Engineer: The target is the addiction module toxin RelE. Which part of it does the minibinder face?

Analyst: A largely helical surface with an adjoining strand near the N-terminus, plus part of the C-terminal end. All structures and outcomes here are computed predictions, with no experimental check.

Engineer: The target sequence is: MKKYKIYHSARFDGELAKFDLDFQRRVDKIEGQLVDNPYTGDPLNVKWFREKRIGKYRVYYLIYEDFSAVFMVGISEKKDQQRVINTIRLMFDFFKKEIGDLFDDKDIT

The 91-residue starting binder is: MAELLSVEPIDDEFAVLAFRSRELNARVVHVVSRRNLESKMVRVQLPNGSMVRFAPNGERIYQVPPNVSDELVEKMRRLAREVVEMVRRLR

A model of the two together, with the target as the first chain:
């Protein structure tokens, strides 16, 4: 059974820190589910870009099969969802580079 | 010793500082208030996916996987304390 590893973008950590510990622990629980199957979230525009729901909030993540990785990239309220999704889509190449830099110390600058 | 890699303002209130530790081969994310340089959270992550999130006081809030050794968690905690102290000294 394939297991995925959870990584956070710096942007996601900045957003997560705005929430209280109870919310952060709900995110942690979701991440535990994604370790076993990241495709349980709802697909957005491609199968490797997905969301999970926590009340009125959505957490957004990317699935990088090449790295066996889930990359947590954003949080929004439902009312802001389309704007955040569009921002994440514009940043796909940036996020790919960001997670790649975590794996190769010689390429990190 | 933690080496600062980047500083990214998130909004008017917070910035994210990214560090590297060559000793642990770790990445550290430190979320800091821009208003008063108060630490909000430190996450230490290894390339193999092991991660621990610490409160500014060093309390472990979360780790993945659950079986990361206590010895390794303590090394990661020391790294987290280092980056908190670096920012605290600027205040």
């Amino acid at each position: 059974m394939k297991k995925y590893k959870i990584y956070h973008s710096a942007r996601f950590d900045g957003e997560l820190a705005k929430f209280d510990l109870d919310f952060q622990r709900r995110v942690d629980k979701i991440e535990g589910q994604l370790v076993d199957n990241p495709y349980t979230g709802d697909p957005l525009n491609v199968k490797w870009f997905r969301e999970k729901r926590i009340g009125k909030y959505r957490v957004y993540y990317l699935i990088y099969e090449d790295f066996s990785a889930v990359f947590m990239v954003g949080i929004s309220e439902k009312k802001d969802q389309q704007r955040v999704i569009n921002t994440i889509r514009l940043m796909f190449d940036f996020f790919k580079k960001e997670i790649g830099d975590l794996f190769d110390d010689k390429d990190i600058t | 010793m933690a080496e600062l890699l980047s500083v990214e303002p998130i909004d008017d209130e917070f910035a994210v500082l990214a560090f590297r530790s060559r000793e642990l081969n770790a990445r550290v994310v430190h979320v800091v208030s821009r208003r008063n340089l108060e630490s909000k959270m430190v996450r230490v992550q290894l390339p193999n996916g092991s991660m621990v999130r610490f409160a500014p006081n060093g309390e472990r809030i979360y780790q993945v996987p659950p079986n990361v050794s206590d010895e390794l968690v303590e090394k990661m905690r020391r790294l987290a304390r280092e980056v908190v102290e670096m920012v605290r000294r600027l205040r």

Each round is compared with the reference, the best design so far. What happens with the binder replacements Glu8 to Lys, Phe14 to Glu and Arg43 to Leu, all on strands?

Analyst: The variant ranks far worse, and the model cannot place it reliably. In the reference, Glu8 grazes target Ala10, Phe14 rests on target Lys18, and Arg43 forms a salt bridge with target Asp13 and a hydrogen bond to the backbone of target His8. Losing that charge pair plausibly hurts, but the three effects cannot be separated.

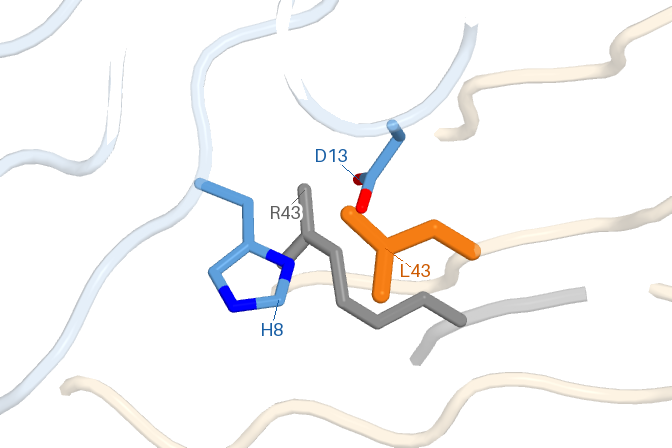
Arg43 to Leu beside target His8 and Asp13, with the old side chain gray, the new one orange and target residues blue. The close-ups each come from a single predicted structure, whose polar contacts are dashed; the text goes by what most predictions agree on, which may be fewer bonds.

Engineer: What about Tyr62 to Asn, in a loop?

Analyst: It is predicted to be neutral, so the reference stays. Asparagine still lies against target Asp28 but lacks tyrosine's hydrogen bond to that residue's backbone. With some other contacts shifting too, neither the ring nor that bond appears essential.

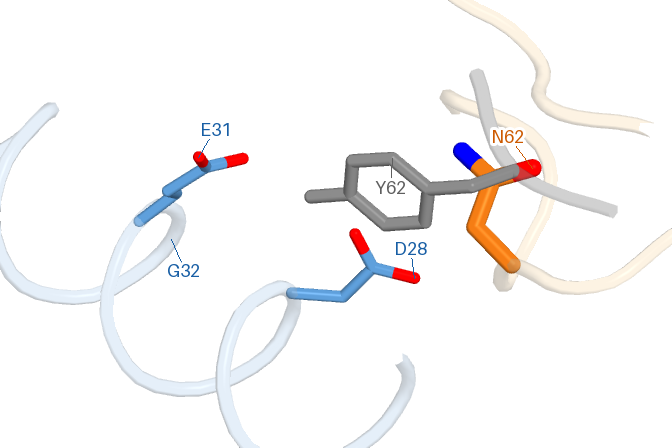
Tyr62 to Asn near target Asp28, Glu31 and Gly32.

Engineer: And Arg53 to Ala, on the fifth strand?

Analyst: That ranks worse. Arg53 hydrogen-bonds to target Gln24 and pairs with target Asp28, and a methyl group can do neither. Those losses may explain the result, though the variant's position is too uncertain to inspect.

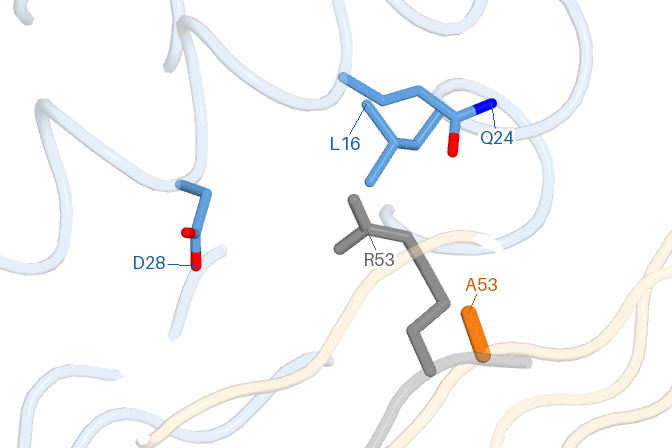
Arg53 to Ala with target Leu16, Gln24 and Asp28.

Engineer: How does Val29 to Lys fare, on the third strand?

Analyst: It underperforms in silico. Val29 sits against target Asp13, so lysine might seem a natural partner, but no dependable arrangement emerges. A nearby opposite charge does not guarantee a useful salt bridge.

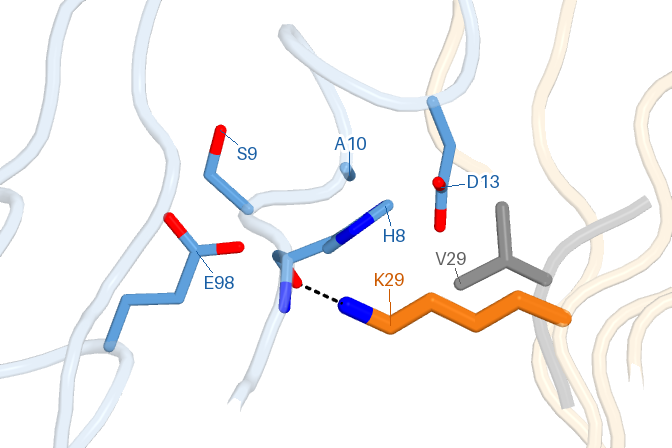
Val29 to Lys with target His8, Ser9, Ala10, Asp13 and Glu98.

Engineer: What does Glu8 to Gln do, on the first strand?

Analyst: It ranks better and becomes the reference. Both side chains only brush target Ala10, and binder Met41 loses contact with target Ala17, so the contacts don't explain the gain. Removing a negative charge near an acidic part of the target may help.

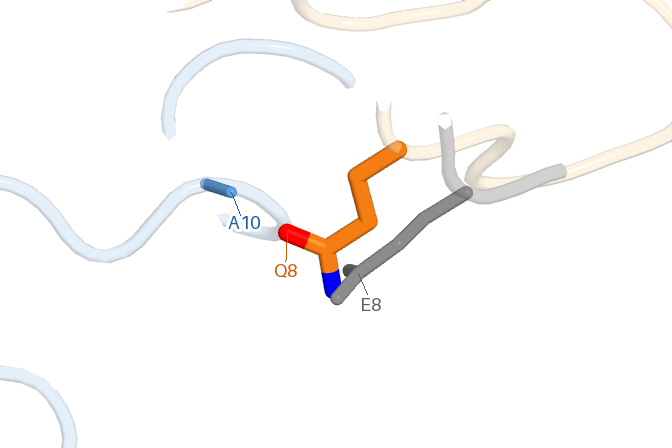
Glu8 to Gln beside target Ala10.

Engineer: And Glu3 to Arg, on the same strand?

Analyst: The modelled interaction gets weaker, so Glu3 stays. Glutamate has no consistent target contact, whereas arginine forms a salt bridge with target Asp105. That leaves the decline unexplained, and shows that an added charge pair need not improve a design.

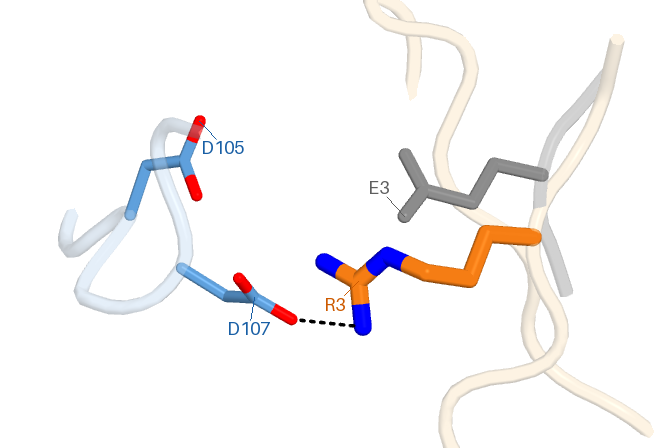
Glu3 to Arg near target Asp105 and Asp107.

Engineer: The next round combines Arg20 to Asn, Val29 to Leu and Asn48 to Ser. How does it rank?

Analyst: Far worse, with no trustworthy placement on the target. In the reference, Arg20 on the second strand leans on target Ile108, Val29 meets target Asp13, and loop residue Asn48 skims target Lys5. No single replacement can be blamed.

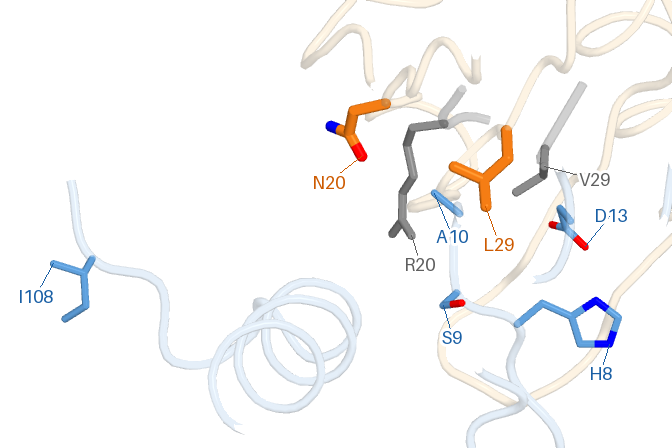
Val29 to Leu and Arg20 to Asn, with target His8, Ser9, Ala10, Asp13 and Ile108.

Engineer: What happens with Tyr62 to Ser?

Analyst: It ranks far better and joins Gln8 in the reference. Tyrosine lies against target Asp28 and hydrogen-bonds to its backbone, while serine hardly reaches it. A compact residue may let this loop settle more comfortably by the target helix. Asparagine brings no such gain, so simply removing the ring seems insufficient.

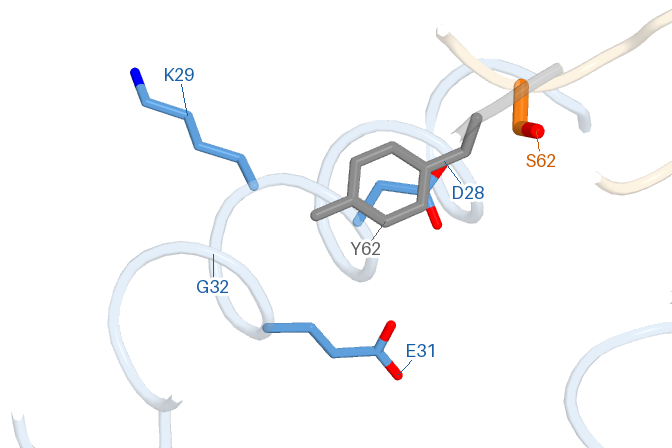
Tyr62 to Ser near target Asp28, Lys29, Glu31 and Gly32.

Engineer: How about Leu5 to Asn, Arg20 to Val and Arg43 to Gln?

Analyst: Together they are predicted to be severely damaging, and the complex is left uncertain. In the reference, Leu5 only grazes target Asp105, but Arg20 forms salt bridges with target Asp105 and Asp107, as Arg43 does with target Asp13. Neutral side chains cannot supply those pairings, a likely but unisolated cause.

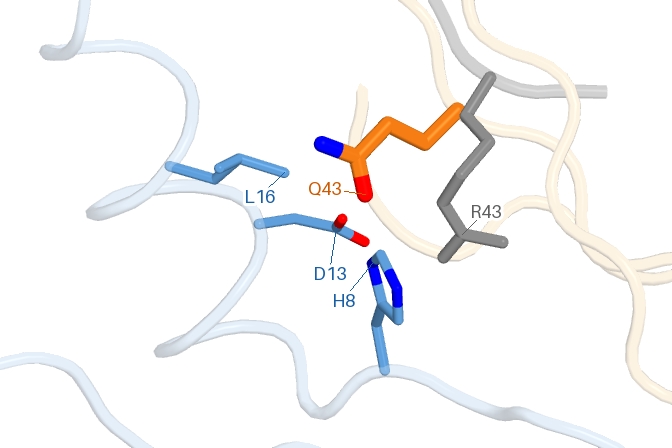
Arg43 to Gln, laid onto the earlier design's pose, with target His8, Asp13 and Leu16.

Engineer: And Gln8 to Met, Val16 to Leu and Met51 to Tyr, all on strands?

Analyst: That combination underperforms by a wide margin in silico. Met8 now rests on target Ala10, and Leu16 extends valine's contact with Ala10 to target Asp13. Tyr51 trades methionine's packing against target Ile6 and His8 for hydrogen bonds to target Asp28 and Glu31. Binder Val29 and Val31 both lose target Asp13, suggesting that the added bulk disturbs the sheet's fit.

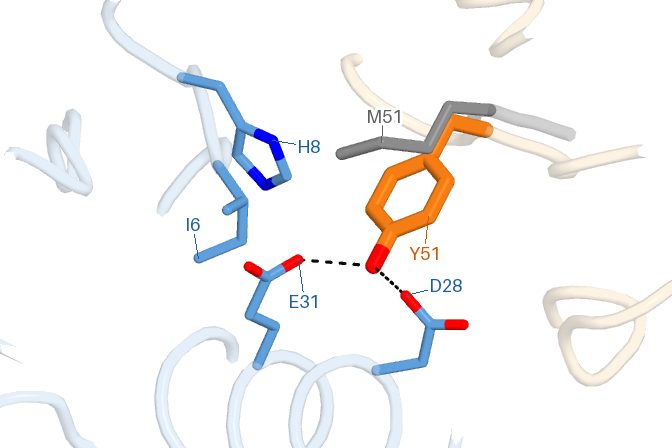
Met51 to Tyr with target Ile6, His8, Asp28 and Glu31.

Engineer: What does Met41 to Trp do, on the fourth strand?

Analyst: The modelled interaction gets much weaker. Methionine only brushes target Asp13 in this reference, while tryptophan covers target Asp13, Leu16 and Ala17. Despite the broader contact, a rigid ring may suit this helix face less well than a flexible chain.

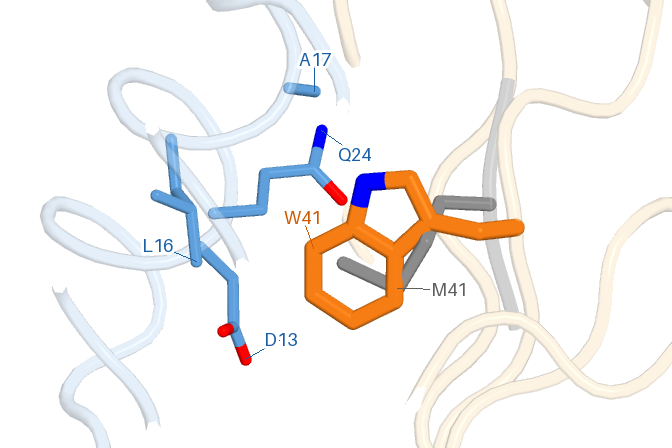
Met41 to Trp with target Asp13, Leu16, Ala17 and Gln24.

Engineer: What about Arg43 to Leu by itself?

Analyst: It is predicted to be strongly deleterious. Arginine lies against target His8, hydrogen-bonds to it and pairs with target Asp13, whereas leucine scarcely reaches either. This round isolates the replacement and suggests that the site needs arginine's reach, charge and hydrogen-bond donors.

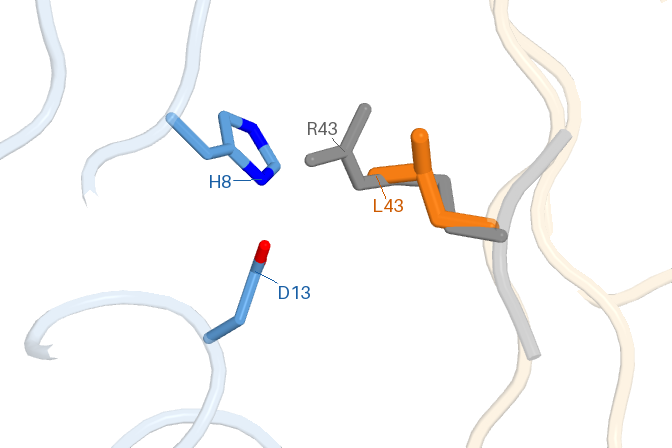
Arg43 to Leu beside target His8 and Asp13.

Engineer: And Phe14 to Val, on the second strand?

Analyst: It outperforms the reference in silico and is carried forward. Valine keeps the contact with target Lys18 and adds target Gly14. Glycine has no side chain, so a shorter partner may let the sheet approach the helix there. Binder Glu13 also gains contact with target Lys18, and binder Met41 with target Asp13.

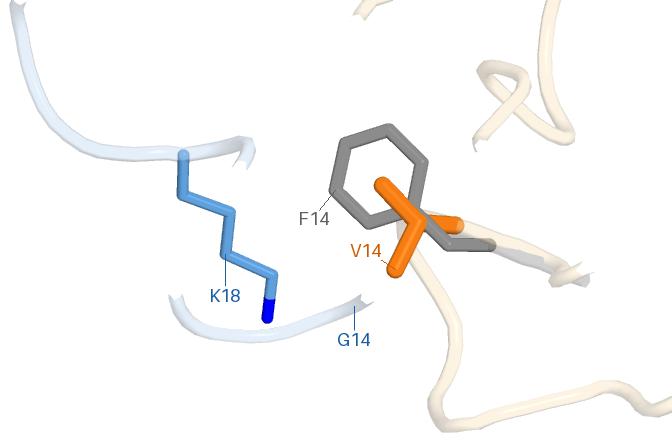
Phe14 to Val beside target Gly14 and Lys18.

Engineer: How does Ser62 to Tyr fare in this background?

Analyst: It ranks far worse, so serine stays. Tyrosine makes fuller contact with target Asp28, but the backbone hydrogen bond from binder Gln63 to that residue disappears, as does the bond from binder Arg53 to the backbone of target Gln24. The ring plausibly displaces its neighbours.

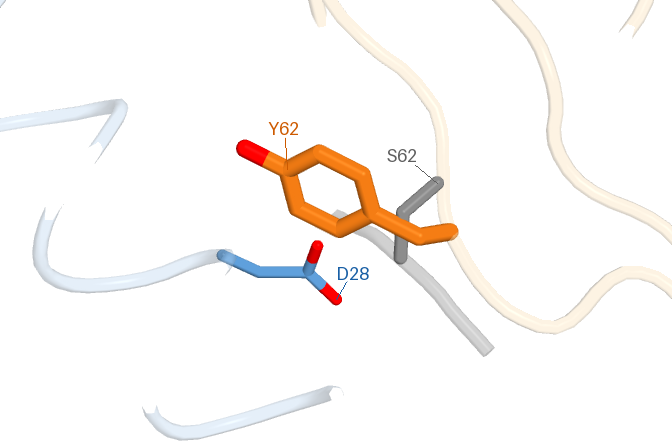
Ser62 to Tyr beside target Asp28.

Engineer: What happens with Gln45 to Tyr, on the fourth strand?

Analyst: The replacement is predicted to be highly damaging. Both residues rest against target Tyr7, but the hydrogen bond moves from the backbone of target Ile6 to that of His8. Binder Met51 also loses its packing against Ile6 and His8, so tyrosine may crowd the fit along the target strand.

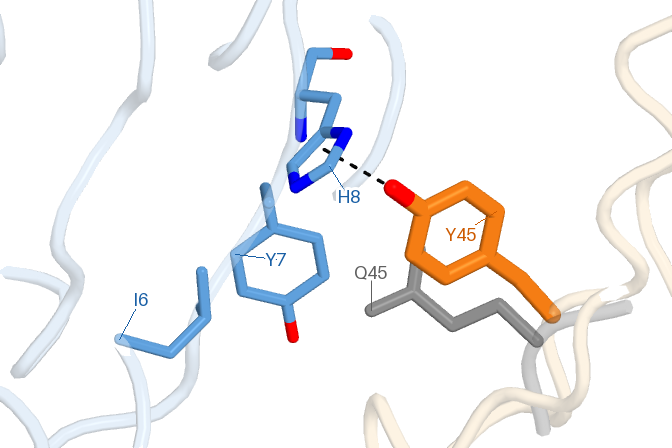
Gln45 to Tyr with target Ile6, Tyr7 and His8.

Engineer: And Val29 to Phe, Arg53 to Val and Ser62 to Pro?

Analyst: The set is predicted to be beneficial, and all three enter the reference. Phe29 only skims target Asp13 and Leu102, Val53 gives up arginine's bond to the backbone of target Gln24, and Pro62 sits more fully against target Asp28. Binder Arg43 gains a bond to the backbone of target His8, and binder Met41 reaches target Leu16. None of the three earns separate credit, but Arg53 is dispensable in this combination.

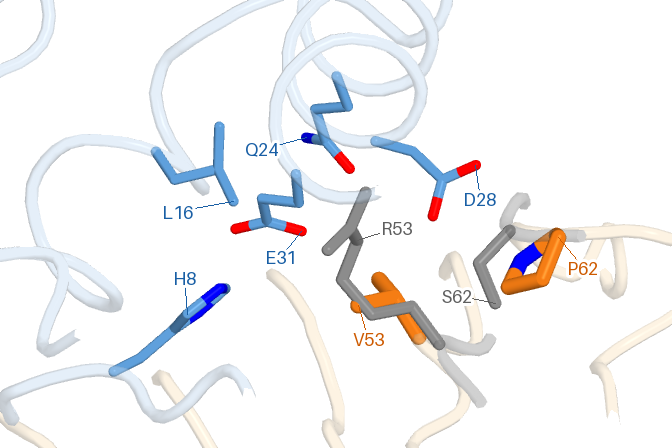
Arg53 to Val and Ser62 to Pro, with target His8, Leu16, Gln24, Asp28 and Glu31.

Engineer: What about Asp11 to Tyr, Met41 to Phe and Val53 to His?

Analyst: The modelled interaction becomes far weaker, and the reference stands. Loop residue Asp11 pairs with target Lys18, while tyrosine finds no stable partner. Phe41 meets the same target residues as methionine, and His53 gains a hydrogen bond to target Gln24. The lost salt bridge or another ring at position 41 could be responsible, but this round isolates neither.

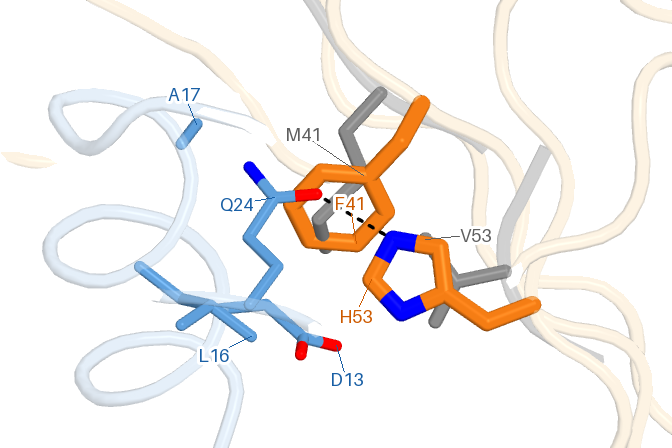
Met41 to Phe and Val53 to His, with target Asp13, Leu16, Ala17 and Gln24.

Engineer: Which design ranks best overall?

Analyst: The one carrying Gln8, Val14, Phe29, Val53 and Pro62. It ranks far better than the start, and its interface is confidently predicted.

Its sequence is: MAELLSVQPIDDEVAVLAFRSRELNARVFHVVSRRNLESKMVRVQLPNGSMVVFAPNGERIPQVPPNVSDELVEKMRRLAREVVEMVRRLR

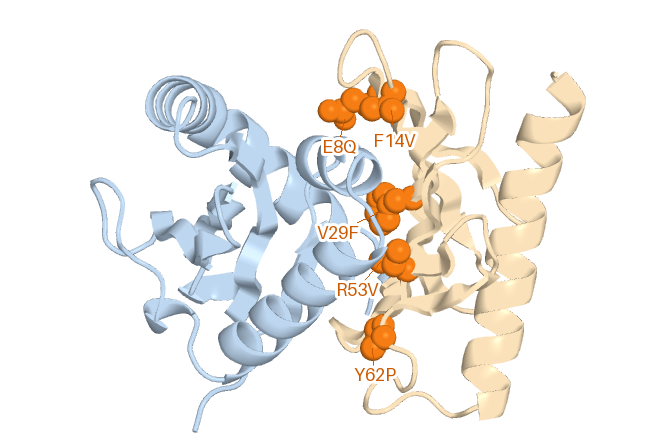
The whole complex, with the target pale blue, the binder pale orange and side chains that differ from the start as orange spheres.

Engineer: What does this target want from a binder?

Analyst: The predictions favor arginine at binder position 43, facing target His8 and Asp13. Along the target strand they prefer Gln45 to tyrosine, and the best design keeps Met51 against target Ile6 and His8. Against the helix they favor modest hydrophobic side chains, Val14 and flexible Met41, alongside the retained Val16 and Val31. Position 62, near target Asp28, does best with a compact residue: serine on its own evidence, or proline together with Phe29 and Val53. At position 8, glutamine beats glutamate.

The best design also matches charges, setting binder Asp11 and Glu13 against target Lys18, and binder Arg20, Arg22 and Arg27 against the target's acidic tail, though no round isolates these pairs. The predictions disfavor large rings at positions 41, 45 and 62, leucine at 43, lysine at 29, arginine at 3 and alanine at 53. They tend to reward preserving the fit of neighbouring residues over adding contacts at one position.